Scientist: The target is the septum site-determining protein MinC from Buchnera aphidicola, with this sequence: MKDFEKKISQNYFLKTLILDYPIRSGQQIYSNNSDLVINNHVNYGAELISDGNVHIYGKVRGKVLAGVKGDKNSQIFCSNFNPELIAISGKYMLTDQIPKKFLGKSVNVTLRDDTLCIKLLK

The starting binder is a nanobody, numbered sequentially along its chain: QVQLVESGGGLVQPGGSLRLSCVDSRSISNLNLANWYRQAPGKERELVAALTRGWPPAYADSVKGRFTISRDNAKNTVYLQMRDLKPEDTAVYYCNLSELKGISDGPWGQGTQVTVSS

Predicted complex (target, then binder):
């Protein structure tokens, strides 16, 4: 029973959750078994949490957690990167651990060999 | 209305210790995320510690090794144990707790003042 329900859940991925309004300080957004797209800014103290990928087309100043159920292939995409925390599948960086060359830039964050990798987007 | 109450702040000398507590009146039987932030005068609020259920705690480098975030599910309480306090730790400390339940809106509490001064 439990293994059967788990298999059904793993085979069912929901339509991307897309939000077009600014995410306010203190708000928490969880996209259950789906990707998350924010077409606006994300204020400090806000949390974006997804079982899949997270895309932010705006300035991110909050926390971004992708692949929170253990999907190491989940990625983060951000057009103006100034986060409090980024995480993929339990591996994280806080603001003071992020190289300054990436702050304010368009970036892609991936997890490679259990290490977060940040790359500039062109 | 959500009621989030921070406590345990105070005046302490450099090198001292404090333990902050955070209680949320919402149902926290499914508490998955706990955060501690701080805001010093004239500065933006910054994340100092985070605890996601099932993952190791995360800390800002400025507090790593000195601060410990933990939770007691039986008491619906999250703690920030602060040791070896420094003047730069002076700030109002805020907690933020959440369950993984779609879209939720949790206003900030009033915080608890920590002052580190000789």
């Amino acid at each position: 029973m439990k293994d059967f329900e788990k298999k059904i859940s793993q085979n069912y991925f929901l339509k991307t959750l897309i939000l077009d309004y600014p995410i306010r300080s203190g708000q928490q957004i969880y996209s259950n078994n789906s990707d998350l797209v924010i077409n606006n800014h994300v204020n400090y103290g806000a949390e974006l949490i997804s079982d899949g990928n997270v895309h932010i087309y705006g300035k991110v100043r909050g926390k971004v957690l992708a692949g929170v159920k253990g999907d190491k292939n989940s990625q983060i995409f951000c057009s103006n990167f100034n986060p409090e925390l980024i995480a993929i599948s339990g591996k994280y960086m806080l603001t003071d651990q992020i190289p300054k060359k990436f702050l304010g830039k368009s970036v892609n964050v991936t997890l490679r060999d259990d290490t977060l990798c940040i790359k500039l987007l062109k | 209305q959500v009621q989030l109450v921070e406590s345990g702040g105070g005046l302490v000398q450099p090198g001292g210790s404090l333990r902050l507590s955070c209680v949320d009146s919402r149902s926290i039987s499914n508490l998955n995320l706990a955060n501690w932030y701080r805001q010093a005068p004239g500065k933006e609020r910054e994340l100092v510690a985070a605890l996601t259920r099932g993952w190791p705690p995360a800390y800002a480098d400025s507090v790593k090794g000195r601060f410990t975030i933990s939770r007691d599910n039986a008491k619906n309480t999250v703690y920030l144990q602060m040791r070896d306090l420094k003047p730069e730790d002076t700030a109002v400390y805020y907690c933020n707790l959440s369950e993984l339940k779609g879209i939720s809106d949790g206003p900030w509490g009033q915080g608890t003042q920590v002052t580190v001064s000789s």

All structures and binding outcomes here are computed by a prediction model, not measured in an assay.

What happens with S104G, in CDR3?

Colleague: It is computed to be strongly unfavorable. The binder's Ser104 hydrogen-bonds to the target's Gln28 through both backbone and side chain, whereas the mutant cannot be placed on the target reliably. Glycine may leave this stretch too flexible to hold the backbone pairing.

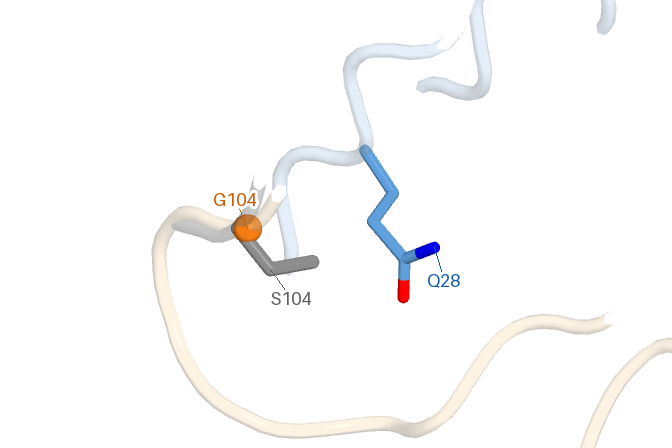
The S104G site near the target's Gln28, with the old side chain gray, the new one orange and target residues blue. Only one of the repeated predictions is pictured each time, with dashes for its possible hydrogen bonds; the text goes by what most predictions agree on, which may be fewer bonds.

Scientist: And G106F, two residues along?

Colleague: Computed binding goes up. Phenylalanine retains the glycine's backbone hydrogen bond with the target's Gly26 and lays its ring against Gln28, probably burying more surface. The binder's Ser104 loses its side-chain bond to Gln28, so that bond appears dispensable. This becomes the best design so far.

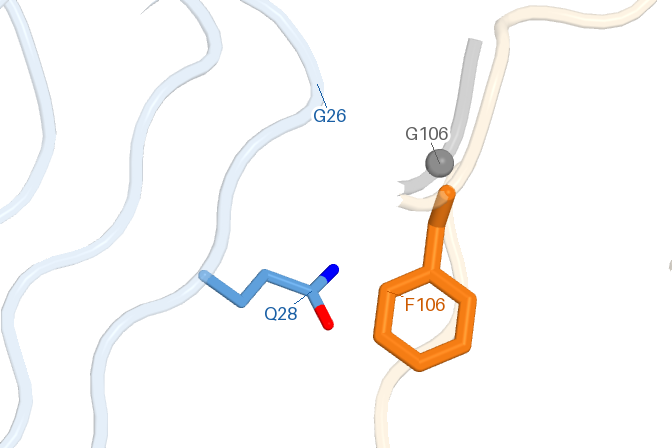
G106F beside the target's Gly26 and Gln28.

Scientist: What does L33A do in CDR1?

Colleague: The modelled interface is about as good as before. Leucine rests against the target's Ile49, while alanine only grazes Glu47 and Lys63. The binder's Asn35 loses a hydrogen bond to the target's Glu47, but new contacts elsewhere, including a salt bridge, may compensate. Leucine stays.

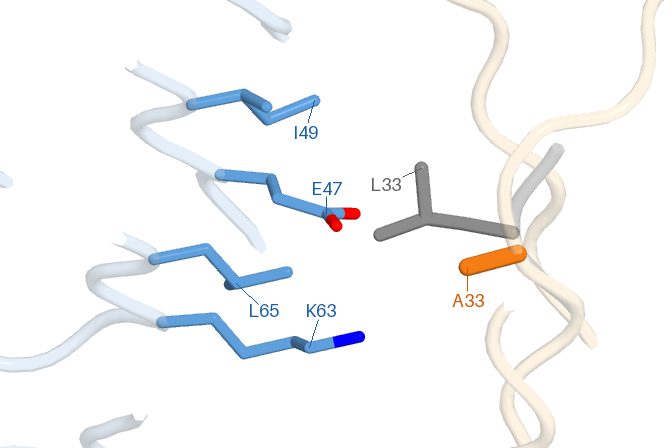
L33A with the target's Glu47, Ile49, Lys63 and Leu65.

Scientist: How does T52L fare in CDR2?

Colleague: It is predicted to stabilize the complex. Threonine hardly reaches the target's Leu65, whereas leucine settles against Val68. A longer, nonpolar side chain plausibly suits this hydrophobic patch. The binder's Leu33 also shifts from the target's Ile49 to Glu47. T52L joins G106F in the best design so far.

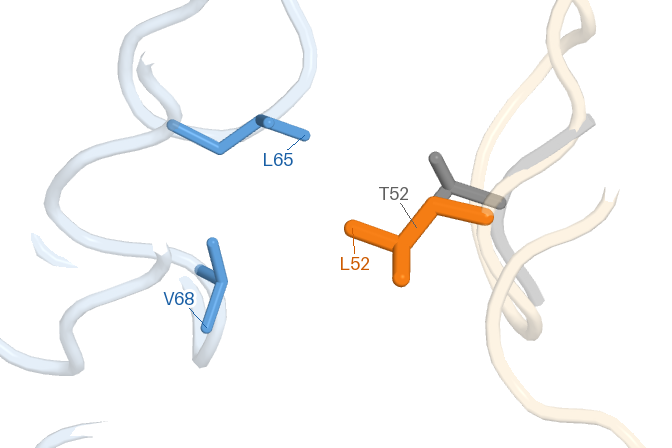
T52L next to the target's Leu65 and Val68.

Scientist: What about L100Q, in CDR3?

Colleague: That mutant is inferior by the score. Leucine lies against the target's Tyr30 and Ile49. Glutamine still meets Tyr30 and even hydrogen-bonds to it, but loses Ile49. The new bond apparently does not make up for the hydrophobic contact, so leucine remains.

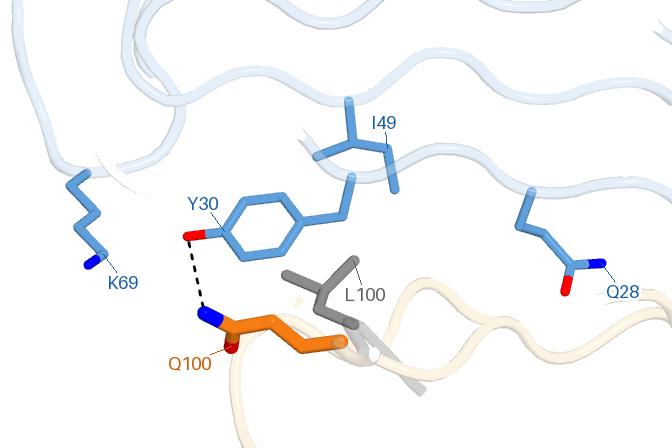
L100Q among the target's Gln28, Tyr30, Ile49 and Lys69.

Scientist: Back at position 52, what comes of L52G?

Colleague: The modelled interface deteriorates sharply. Leucine's contact with the target's Val68 disappears, and glycine makes no lasting contact of its own. Removing the side chain probably leaves the hydrophobic patch uncovered and may loosen CDR2. The mutation is dropped.

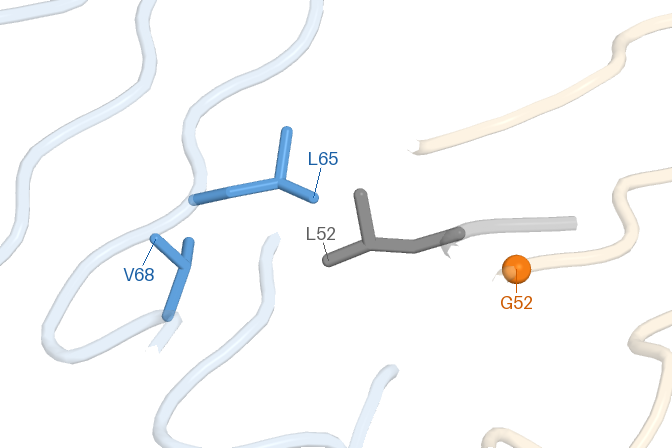
L52G by the target's Leu65 and Val68.

Scientist: And W55G, in the same loop?

Colleague: Computed binding goes down a long way. Tryptophan spreads across the target's Val68, Gly70, Ser89 and Gly90, and hydrogen-bonds to the backbone of Val68. Glycine keeps none of this, and the binder's Leu52 also comes away from Val68. The large ring seems to anchor the loop, and it stays.

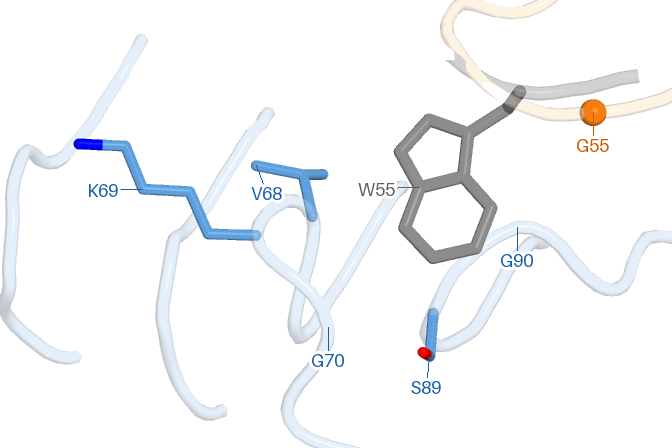
W55G facing the target's Val68, Lys69, Gly70, Ser89 and Gly90.

Scientist: What is the result of L52W?

Colleague: It is predicted to destabilize the complex. Tryptophan keeps the contact with the target's Val68 and adds Leu65, but the binder's Leu33 loses contact with the target's Glu47, and its Asp61 no longer nestles against the target's Gln97. The double ring may be too bulky to fit without shifting the binder. Leucine is retained.

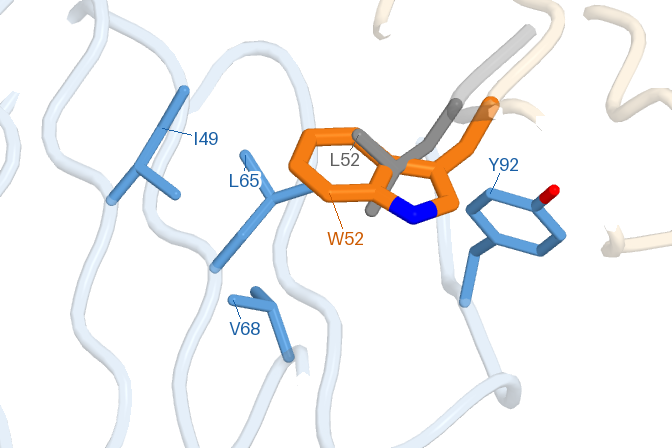
L52W with the target's Ile49, Leu65, Val68 and Tyr92.

Scientist: How does L100D compare with the best design so far?

Colleague: It is far inferior by the score. Like glutamine, aspartate stays against the target's Tyr30 and gives up Ile49. It also brings a charge to a nonpolar spot, where shedding water is costly, which could explain the larger penalty. It is not kept.

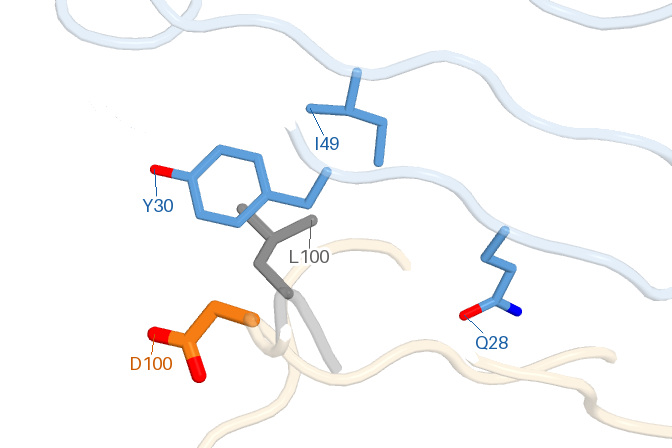
L100D near the target's Gln28, Tyr30 and Ile49.

Scientist: What about the combination Y59V+L100Q+F106P?

Colleague: Together they are computed to be unfavorable. In CDR2, Val59 preserves the tyrosine's backbone hydrogen bond to the target's Gln97. The binder's Gln100 again misses the target's Ile49. Its Pro106 touches the target's Gln28 but loses the backbone bond with Gly26, as fits a residue with no amide hydrogen. L100Q is unfavorable alone, so the effects of the other two cannot be separated out. None is carried forward.

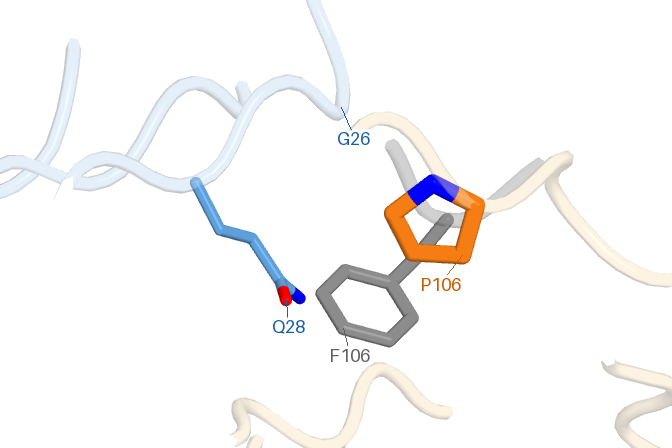
F106P beside the target's Gly26 and Gln28.

Scientist: Returning to CDR1, what does L33F do?

Colleague: The modelled interface improves. Here leucine touches just the target's Glu47, while phenylalanine reaches Glu47, Ile49, Lys63 and Leu65. Since alanine made little difference earlier, leucine probably underuses a space that the ring can fill. L33F enters the best design so far.

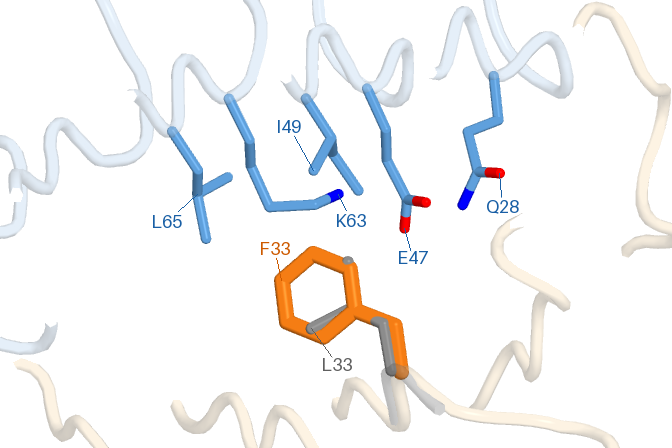
L33F among the target's Gln28, Glu47, Ile49, Lys63 and Leu65.

Scientist: And its neighbor, with N32E?

Colleague: Computed binding is essentially unchanged. Neither asparagine nor glutamate makes a persistent contact with the target, so the added charge presumably has nothing to act on. Asparagine stays.

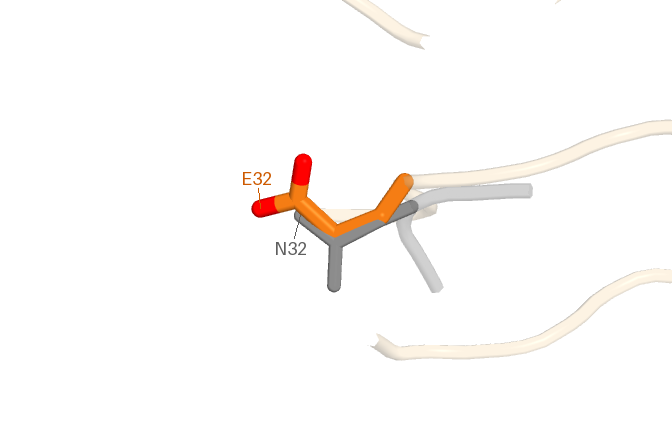
The N32E site, with no target residue close enough to be drawn.

Scientist: What happens with P57T+A58L+Y59G in CDR2?

Colleague: This mutant is predicted to destabilize the complex greatly. The binder's Pro57 has a backbone hydrogen bond to the target's Tyr92, which threonine merely brushes. Leu58 keeps the alanine's contact with Tyr92 and adds the target's Leu85, but the binder's framework Leu47 loses Leu85. Gly59 retains the backbone bond to the target's Gln97. Losing a proline and gaining a glycine may loosen this segment, though no single mutation can be blamed. All are discarded.

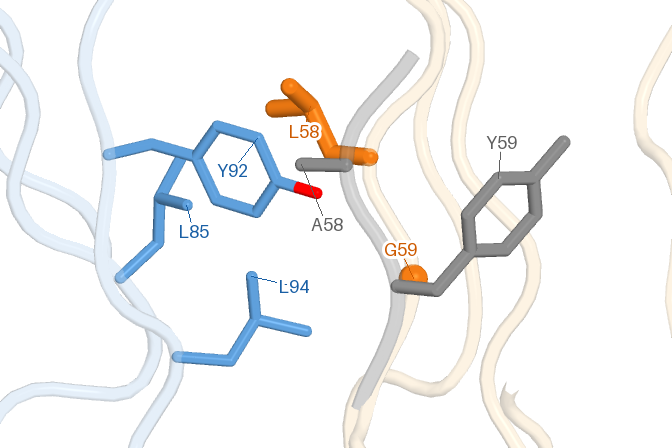
A58L and Y59G near the target's Leu85, Tyr92 and Leu94.

Scientist: How does W55V turn out?

Colleague: It is computed to be highly unfavorable. Valine touches only the target's Gly90, giving up Val68, Gly70, Ser89 and the hydrogen bond. Taken with the glycine mutant, this suggests that the site needs tryptophan's reach and that a small hydrophobic group is not enough. Tryptophan remains.

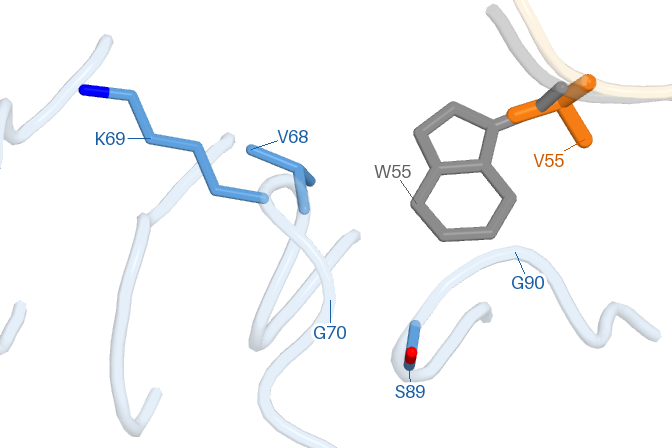
W55V facing the target's Val68, Lys69, Gly70, Ser89 and Gly90.

Scientist: What about L52F+N96T+S104R?

Colleague: That mutant is superior by the score. Phe52 extends the leucine's contact with the target's Val68 to Ile49 and Leu65, and gains a backbone hydrogen bond to Tyr92, which the binder's Trp55 now touches too. In CDR3, Thr96 only skims the target's Glu47, as asparagine did, and Arg104 maintains the serine's backbone pairing with the target's Gln28. The contacts point toward phenylalanine, perhaps a better fit than leucine or the bulkier tryptophan, but no mutant isolates it. All three pass into the best design so far.

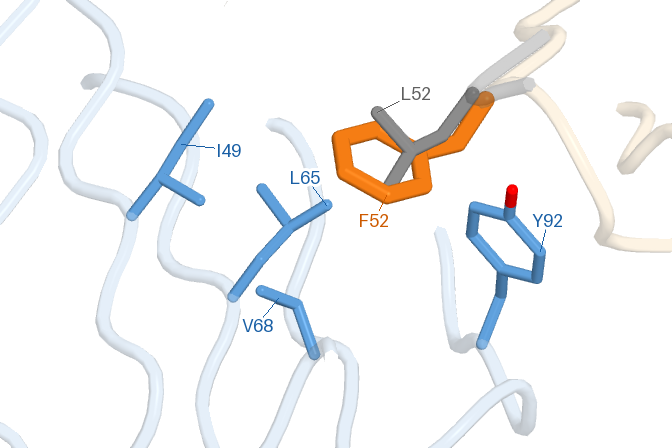
L52F with the target's Ile49, Leu65, Val68 and Tyr92.

Scientist: What does L100I do?

Colleague: It is computed to be roughly neutral. Isoleucine meets the target's Tyr30 and Ile49 just as leucine does, and the binder's Lys101 gains a backbone hydrogen bond to the target's Gln28 without evident benefit. Nonpolar character at this size seems to matter more than branching. Leucine is kept.

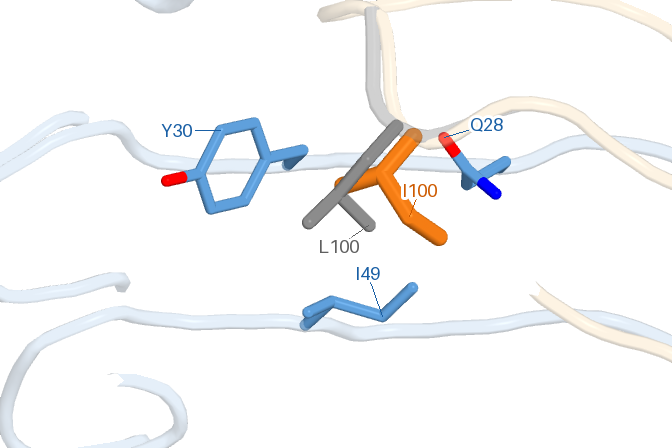
L100I near the target's Gln28, Tyr30 and Ile49.

Scientist: And S98D, also in CDR3?

Colleague: Computed binding goes down. Serine hydrogen-bonds to the target's Gln28 and Glu47. Aspartate holds on to Gln28 but replaces the bond to Glu47 with a close approach between negative charges, which probably repel. Serine stays.

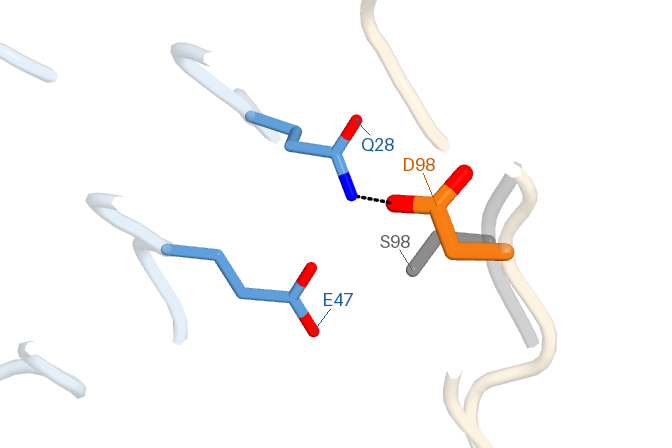
S98D beside the target's Gln28 and Glu47.

Scientist: Which design is best overall?

Colleague: The one carrying L33F+T52F+N96T+S104R+G106F relative to the start. It is far superior to the starting nanobody by the score, and its interface is predicted with confidence, though real binding is unknown.

Its sequence is: QVQLVESGGGLVQPGGSLRLSCVDSRSISNLNFANWYRQAPGKERELVAALFRGWPPAYADSVKGRFTISRDNAKNTVYLQMRDLKPEDTAVYYCTLSELKGIRDFPWGQGTQVTVSS

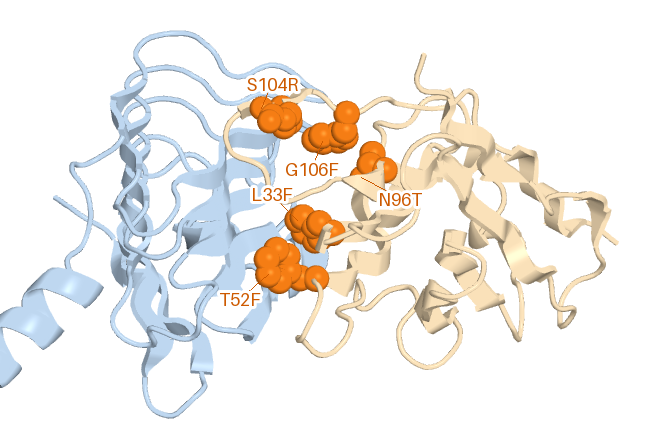
The whole final complex, with the target pale blue, the binder pale orange and the side chains that differ from the start as orange spheres.

Scientist: So what does this target want from a binder?

Colleague: The predictions favor hydrophobic coverage of the target's Ile49, Leu65 and Val68. Phenylalanine suits binder position 33. At 52, leucine is favored over threonine, glycine and tryptophan, and phenylalanine appears in the best combination. Position 55 wants tryptophan to span the target's Val68, Ser89 and Gly90, while 100 wants leucine or isoleucine against the target's Tyr30 and Ile49.

They also favor a CDR3 whose positions 102, 104 and 106 pair backbone to backbone with the target's Tyr30, Gln28 and Gly26. Serine or arginine can serve at 104, and phenylalanine at 106 adds side-chain contact. The binder's Ser98 offers a neutral hydrogen-bond donor to the target's Glu47. Other modelled contacts, such as the binder's Asp105 salt bridge with the target's Arg24 and its framework Leu47 against the target's Leu85 and Leu94, persist but are untested by mutation.

The predictions argue against glycine at binder positions 52, 55 and 104, valine at 55, glutamine or aspartate at 100, and a negative charge at 98 beside the target's Glu47.